Editing a nanobody against an HxlR-type helix-turn-helix protein

A surface that mixes small nonpolar side chains with arginines and glutamates poses a chemical problem: a binder has to cover the greasy parts while leaving the charges with water or a suitable partner. The site studied here, spread over helices, strands and loops of an HTH hxlR-type domain-containing protein from Actinomycetes, was such a surface. All structures and outcomes were computed rather than measured, with each effect judged by comparing predicted interfaces.

The target sequence: MTEAVSTAVDEDDCHRILRAIAIIGIRWTGPILLAGARGARRFKEYRALVPGISDPQLTLRLKQLQERGLIARTVVPSTPVRITYALTPDGEELIAALQPLADWSGRNLRHRNA

The starting nanobody: QVQLQESGGGLVQPGGSLRLSCSASGSTSSIYQVGWYRQALGKQRELVANILSVGLIFYIDSVKGRFTISRDNAKNMVYLQMNSLKPEDTAVYFCNAITVTSGRYPIVYEYWGQGTQVTVSS

Predicted structure:
């Protein structure tokens, strides 16, 4: 796709930013990735670390994150067979990229003059 | 294709310290996350600490300020320095490593050591 001529803001940078926002803005995505960073592997562990999520929502979000390459689903050969979900390196990079944003939000969106 | 071996466990009095070591061998260049987990008798295995590929470190609340995880990539070693040990820290401690395959559809593999016993009692 040929990029349009930029007026003031690099349109390619804008598209990259908007794509990232679309991913992290999906409800539950941030908490699920953080749970993985905190060592969650099994479905029940994610559920415990993400209060309020329903099983169908967690199932859907884990599938979407897997399709995006942020979480990998692995079958552990055991009896009974176990399924684990772990952050990929891309998922870890995304969590790390969110730390400065979270820090900024804590400083700038917290109201101290109530 | 990764083998992990823990060492450094033992019996220690409350308030004491131990340093656990985990030696990684095999296809170690693909390791991108390392961690320590523990399993107390009759309980499920739980995370203690991990180091993500990007350098972020997480600890469970009960060990924060007392335990320190570190990694020496040149030596393929992972360490857990445990200070101010309490009886509730008694468990088998397991080293964990996560690897990833390269390519369009990466696969993540999880590896565990056999564990080392830590016992904190007076």
């Amino acid at each position: 796709m040929t990029e349009a001529v930029s007026t003031a803001v690099d349109e390619d940078d804008c598209h990259r930013i908007l794509r990232a926002i679309a991913i992290i803005g999906i409800r539950w995505t941030g908490p699920i990735l953080l749970a993985g960073a905190r060592g969650a592997r099994r479905f029940k562990e994610y559920r415990a670390l993400v209060p309020g999520i329903s099983d169908p929502q967690l199932t859907l979000r884990l599938k979407q994150l897997q399709e995006r390459g942020l979480i990998a689903r692995t079958v552990v050969p055991s009896t009974p067979v176990r399924i684990t979900y772990a952050l990929t390196p891309d998922g870890e990079e995304l969590i790390a990229a969110l730390q400065p944003l979270a820090d900024w939000s804590g400083r700038n969106l917290r109201h101290r003059n109530a | 294709q990764v083998q992990l071996q823990e060492s450094g466990g033992g019996l220690v009095q409350p308030g004491g310290s131990l340093r656990l070591s985990c030696s990684a061998s095999g296809s170690t260049s693909s390791i991108y996350q390392v961690g320590w987990y523990r399993q107390a008798l009759g309980k499920q295995r739980e995370l203690v600490a991990n180091i993500l590929s990007v350098g972020l470190i997480f600890y469970i609340d009960s060990v924060k300020g007392r335990f320190t995880i570190s990694r020496d990539n040149a030596k393929n070693m992972v360490y857990l320095q445990m200070n101010s040990l309490k009886p509730e820290d008694t468990a088998v401690y397991f080293c964990n490593a996560i690897t990833v395959t390269s390519g369009r559809y990466p696969i993540v593999y999880e590896y565990w050591g056999q564990g080392t016993q830590v016992t904190v009692s007076s």

Residues are numbered sequentially along each chain, not by an antibody scheme. Edits always refer to the binder, and target residues are marked as such.

In the starting model, CDR1 hydrogen-bonded to target R41, L87 and E92. CDR2 lay against the helices bearing target A37 and E92, and CDR3 reached target A72, T74 and P89. This design was the first running best, and each trial was made on, and compared with, the running best of the moment.

Trial 1, Y32G/E110D, improved predicted binding. In CDR1, Y32 had hydrogen-bonded to the backbone of target L87 and packed on target T88, P89 and E92, whereas glycine made no steady contact. In CDR3, E110 had formed a salt bridge with target R41, but the shorter aspartate only grazed target T84. These losses did not explain the gain, and neither edit could be credited alone. Both were carried forward.

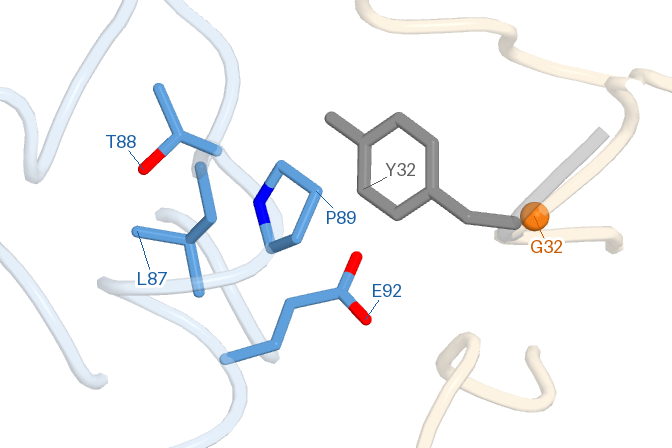
Y32G near target L87, T88, P89 and E92, with the old side chain gray, the new one orange and target residues blue, as in all close-ups. The close-ups each come from a single predicted structure, whose polar contacts are dashed; only those that persist from model to model count as bonds in the text.

Trial 2, S53K/V100L, left predicted binding about the same. In CDR2, S53 had hydrogen-bonded to target E92 through both backbone and side chain. Lysine kept only the backbone bond and formed no salt bridge, despite its complementary charge. In CDR3, leucine retained the packing of V100 on target T88 but lost target P89, while binder V108 gained packing on target T74 and T84. The pair was not kept.

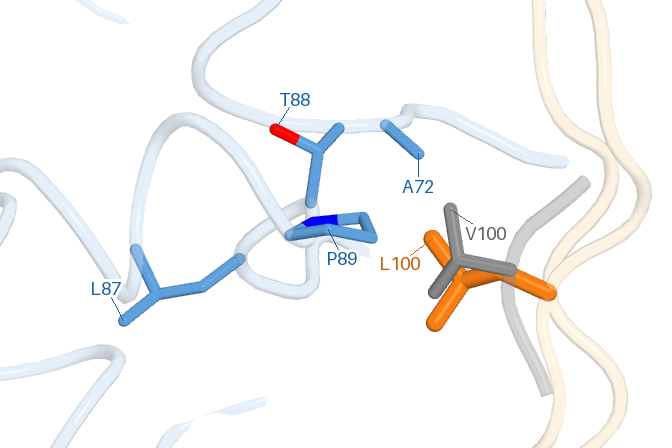
V100L with target A72, L87, T88 and P89.

Trial 3 made the CDR2 edit L56V, and the design ranked about level with the running best. Leucine had packed on target Q99, and the shorter valine rested on target A96 instead. One modest helix contact had apparently been traded for another, and leucine stayed.

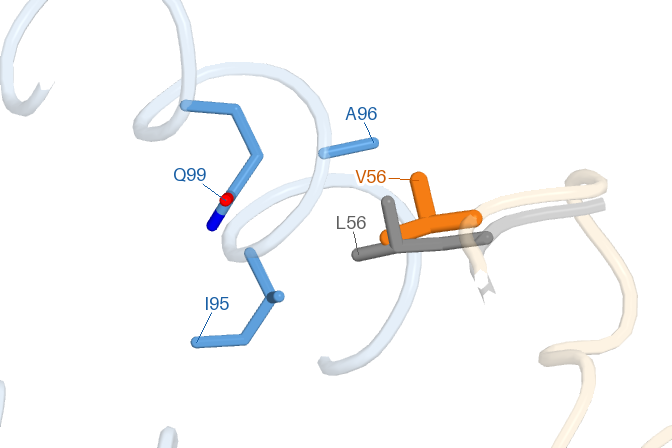
L56V beside target I95, A96 and Q99.

With S53D in trial 4, predicted binding was essentially unchanged. Aspartate lost serine's side-chain hydrogen bond to target E92 but kept the backbone bond, and binder V108 gained packing on target T74. Since either charge had now been tolerated here, the backbone seemed to matter more than the side chain. The edit was not adopted.

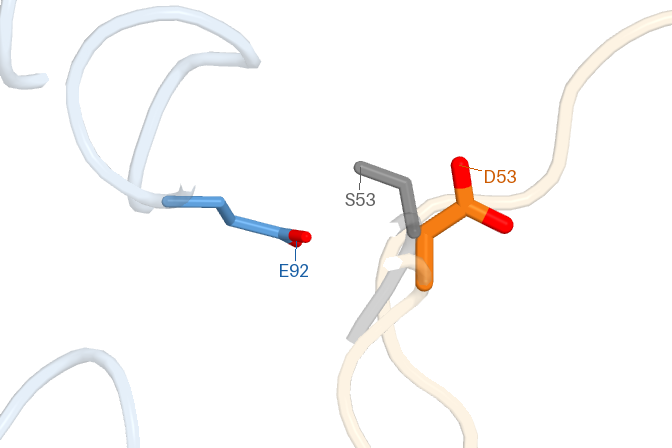
S53D next to target E92.

Trial 5, P106E, gave a poorer predicted binder. This CDR3 proline had packed on target A72 and T88, whereas glutamate hardly reached target A72 and R73 and made no salt bridge with the arginine. A compact nonpolar ring probably suited these small side chains better than a flexible, charged one, and may also have held the loop in shape. Proline was retained.

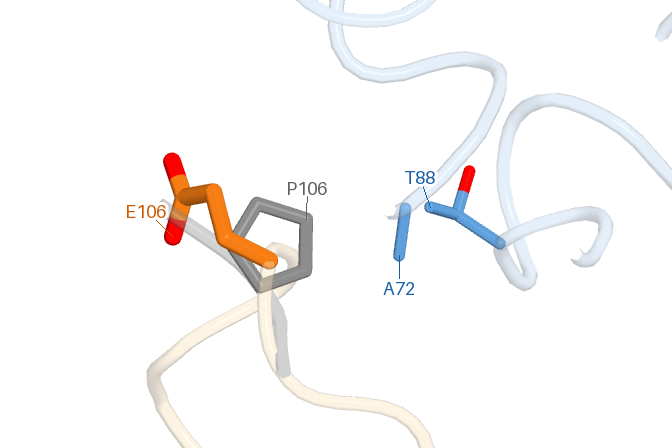
P106E with target A72 and T88.

Trial 6 introduced F58I in CDR2, with no clear effect on predicted binding. Phenylalanine had covered target L34, A37 and R38, while isoleucine touched only the arginine, whose long carbon chain offers a surface for packing. The other two contacts therefore seemed dispensable from this position. The running best stood.

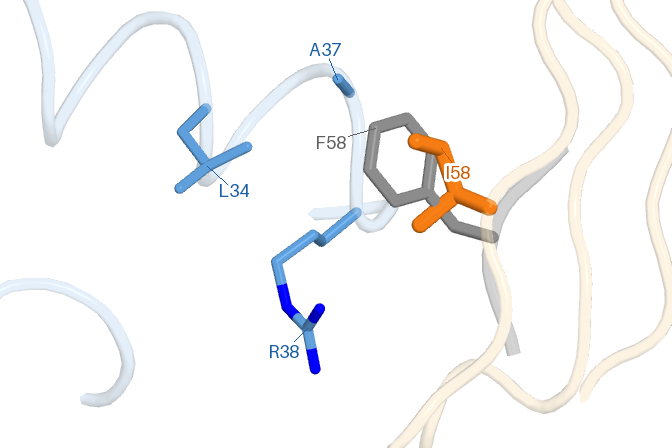
F58I near target L34, A37 and R38.

In trial 7, V108I was predicted to strengthen binding. In CDR3, valine had packed on target A72 and A86 and hydrogen-bonded through its backbone to target T74. Isoleucine kept all of this and added packing on target R73, T74, T84 and Y85. One extra carbon, with the branch near the backbone preserved, appeared to fill out the space against the target's strands. I108 was carried forward.

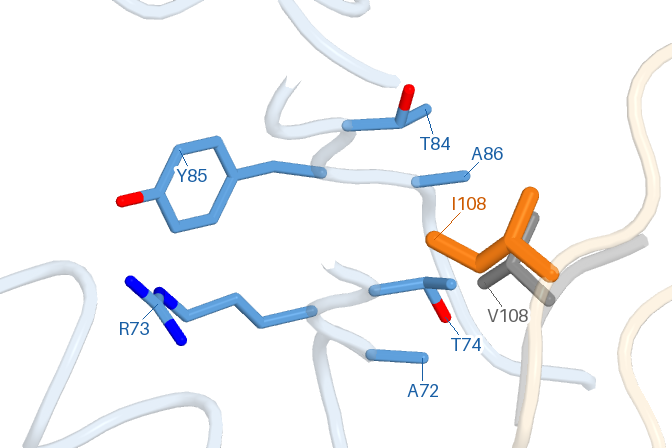
V108I against target A72, R73, T74, T84, Y85 and A86.

After V100A in trial 8, the modelled interface deteriorated. Valine had packed on target T88 and P89, but alanine merely brushed these and target A72 and L87. The backbone hydrogen bonds from binder V54 to target E92 and from binder I108 to target T74 also disappeared. Given that leucine had been tolerated, the position seemed to need more than a methyl group, perhaps to seat the loops on either side. Valine stayed.

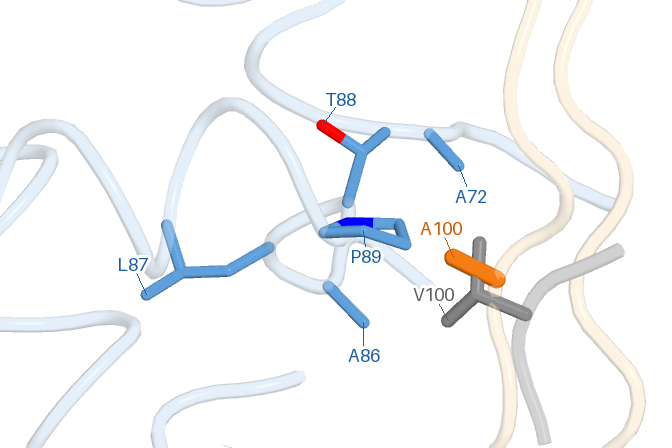
V100A with target A72, A86, L87, T88 and P89.

Trial 9, I108Q, ranked about the same as the running best. Glutamine gave up much of isoleucine's strand coverage and packed on target A72, T74 and T88. It hydrogen-bonded to target T74 and the backbone of target L87, and paired backbone to backbone with target V75. Elsewhere, binder Y37, N96 and Y109 gained contacts while binder V54, V100 and P106 lost some. Polar bonds apparently made up for lost packing, but without a gain, so isoleucine remained.

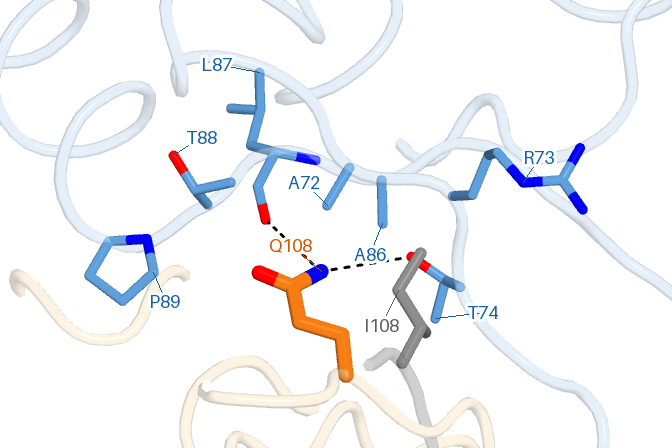
I108Q among target A72, R73, T74, A86, L87, T88 and P89.

Trial 10 combined Q33D/I108V, and predicted binding hardly moved. In CDR1, Q33 had hydrogen-bonded to target R41, E92 and the backbone of target L87. Aspartate lost these bonds and put a negative charge near target E92. Valine kept the backbone bond to target T74 but no longer packed on target R73 or Y85, and binder V54 lost its bond to target E92. The contacts did not explain why so much could go at no evident cost. Neither edit was kept.

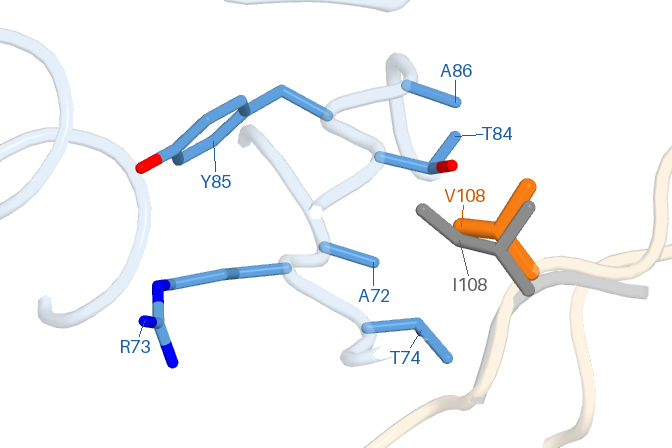
I108V against target A72, R73, T74, T84, Y85 and A86.

Trial 11, L52N/I98Y, produced a far poorer predicted binder. In CDR2, L52 had packed on target A37 and E92, and in CDR3, I98 had rested on target R41. The variant could not be placed reliably on the target, so no new contacts could be read. A polar amide on a nonpolar spot, or a bulky ring beside the arginine, might have been responsible. Both edits were discarded.

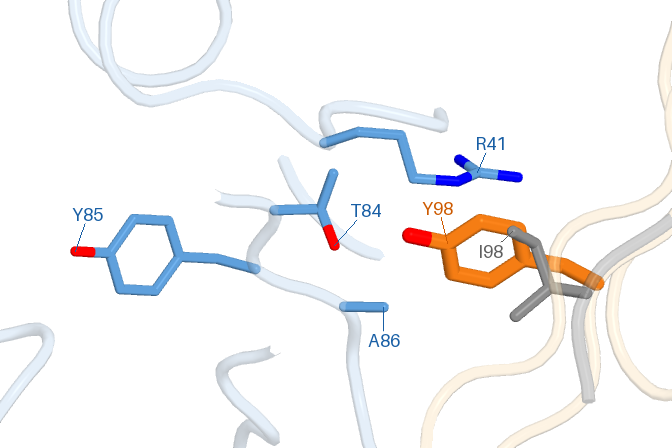
I98Y near target R41, T84, Y85 and A86.

Trial 12 made two CDR3 edits, N96K/I108L, and predicted binding was greatly reduced. N96 had only skimmed target R41, and lysine brought a positive charge close to that arginine. Leucine, which branches farther from the backbone than isoleucine, packed only on target A72 and A86 and lost the backbone bond to target T74. Repulsion and a poorer fit were both plausible causes, and the pair was dropped.

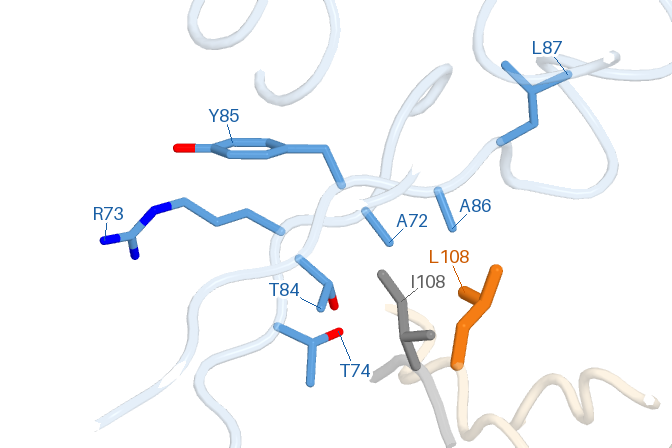
I108L with target A72, R73, T74, T84, Y85, A86 and L87.

With F58Y in trial 13, the modelled interface improved. Phenylalanine had packed on target L34, A37 and R38, while tyrosine packed on the arginine alone. Isoleucine had done the same without benefit, so the contacts did not account for the gain. A ring with a polar hydroxyl may simply have suited the surroundings of a charged residue. Y58 joined the running best.

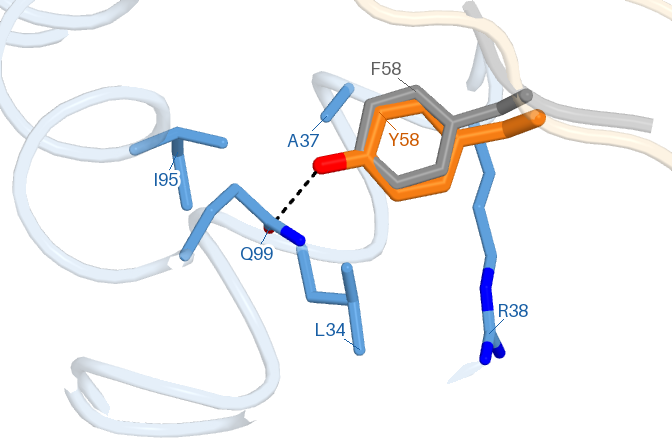
F58Y with target L34, A37, R38, I95 and Q99.

Trial 14, S53N/L56W, ranked higher. Asparagine kept only the backbone bond to target E92, as lysine and aspartate had. Where leucine had touched just target Q99, tryptophan packed on target L34, A37, R38 and I95 and hydrogen-bonded to target Q99. A broad ring spanning two helices was the likelier source of the gain, although neither edit was tested alone. Both were carried forward.

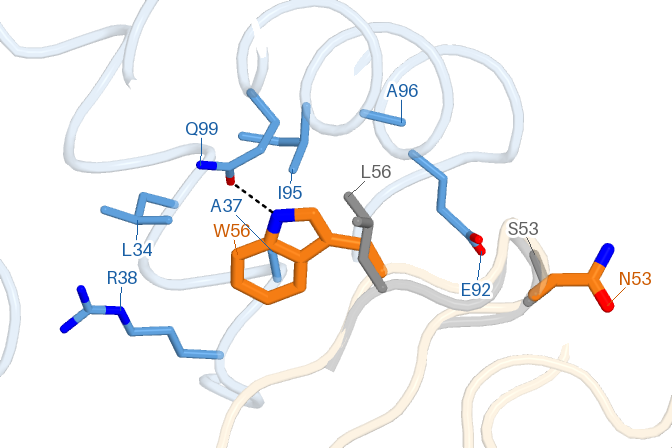
L56W and S53N with target L34, A37, R38, E92, I95, A96 and Q99.

In trial 15, W56F left predicted binding much as it was. Phenylalanine held on to target L34 and A37 but lost target R38 and I95, and had no ring NH to offer target Q99. Meanwhile binder N50, N53 and V54 gained contacts with target G39, E92 and A96, respectively. A smaller ring seemed sufficient, perhaps helped by these adjustments. Tryptophan was retained.

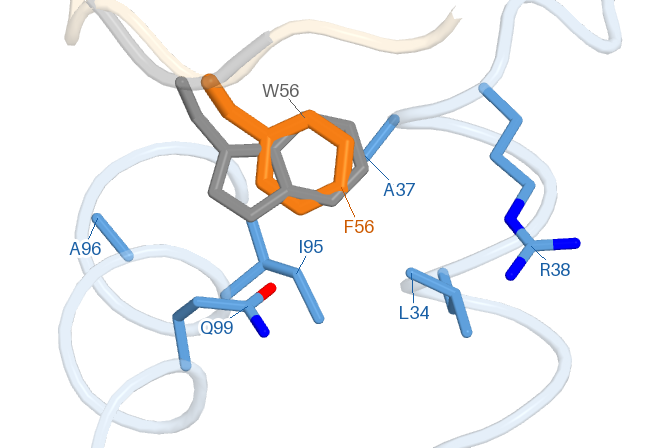
W56F beside target L34, A37, R38, I95, A96 and Q99.

Trial 16, I98W/I108L, was predicted to weaken binding sharply. Tryptophan kept the packing of I98 on target R41 and extended onto target T84 and A86, which I108 had covered. Leucine was left touching only target T74, without the backbone bond, and binder N50 and V54 also lost contacts. The large ring may have crowded its neighbour, but leucine had also fitted poorly in trial 12, so the blame could not be divided. Neither edit was kept.

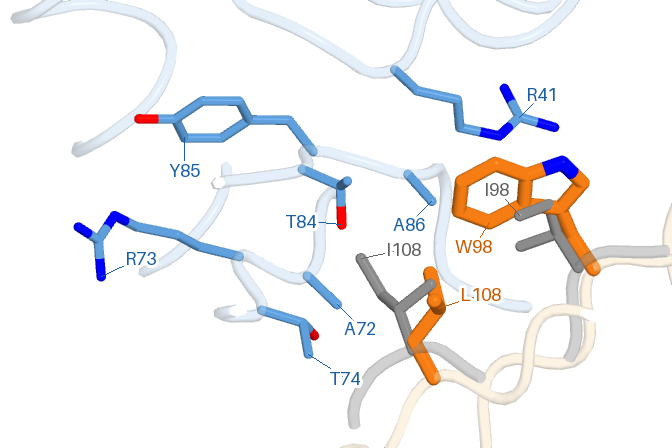
I108L and I98W with target R41, A72, R73, T74, T84, Y85 and A86.

Trial 17 made the CDR2 edits L52D/Y58R, and the design ranked far lower. L52 had packed on target A37 and E92, and Y58 on target R38, but the variant gave no trustworthy binding geometry. In the earlier arrangement, aspartate would have faced a glutamate and arginine another arginine, so either repulsion could have contributed. The running best stood.

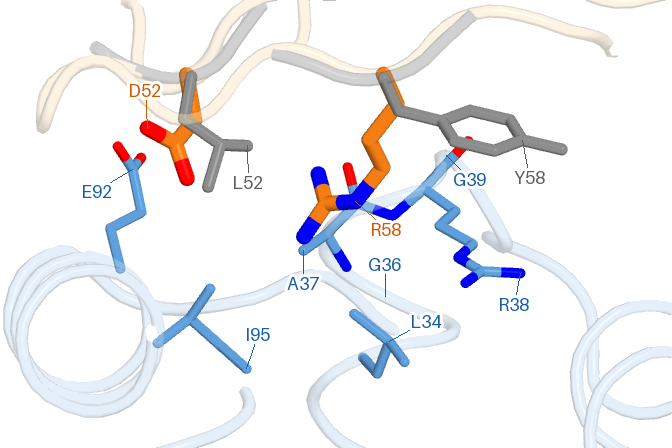
L52D and Y58R, with the variant laid onto the earlier design's pose, near target L34, G36, A37, R38, G39, E92 and I95.

The overall best was the design from trial 14, carrying Y32G/S53N/L56W/F58Y/V108I/E110D. It was a far better predicted binder than the start, and its interface was modelled with confidence.

Its sequence: QVQLQESGGGLVQPGGSLRLSCSASGSTSSIGQVGWYRQALGKQRELVANILNVGWIYYIDSVKGRFTISRDNAKNMVYLQMNSLKPEDTAVYFCNAITVTSGRYPIIYDYWGQGTQVTVSS

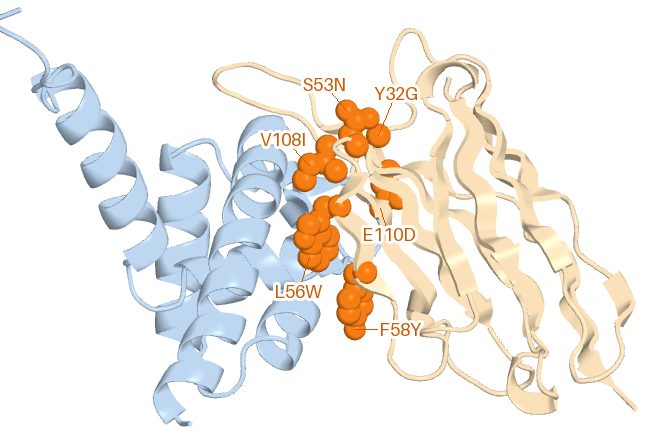
The whole final complex, with the target pale blue, the binder pale orange and side chains that differ from the start shown as orange spheres.

On the target's strands and the adjoining loop, the predictions favored a closely fitted CDR3. Isoleucine at binder 108 covered target A72 to T74 and T84 to A86, though glutamine did about as well with hydrogen bonds. Proline at 106 suited target A72 and T88, and a medium aliphatic side chain at 100 suited target T88 and P89. On the helices, the predictions favored an aromatic ring at binder 56 over target L34 and A37, tyrosine at 58 against target R38, and keeping leucine at 52. Binder 53 held target E92 through its backbone and accepted varied side chains. Binder Q33 supplied several hydrogen bonds, but these were not shown to be essential.

The predictions argued against alanine at binder 100 and glutamate at 106. They also cautioned against leucine at 108, large rings at 98, polar or acidic residues at 52, and positive charges at 96 or 58 facing target R41 or R38, although these appeared only in paired edits and their separate costs remained unknown.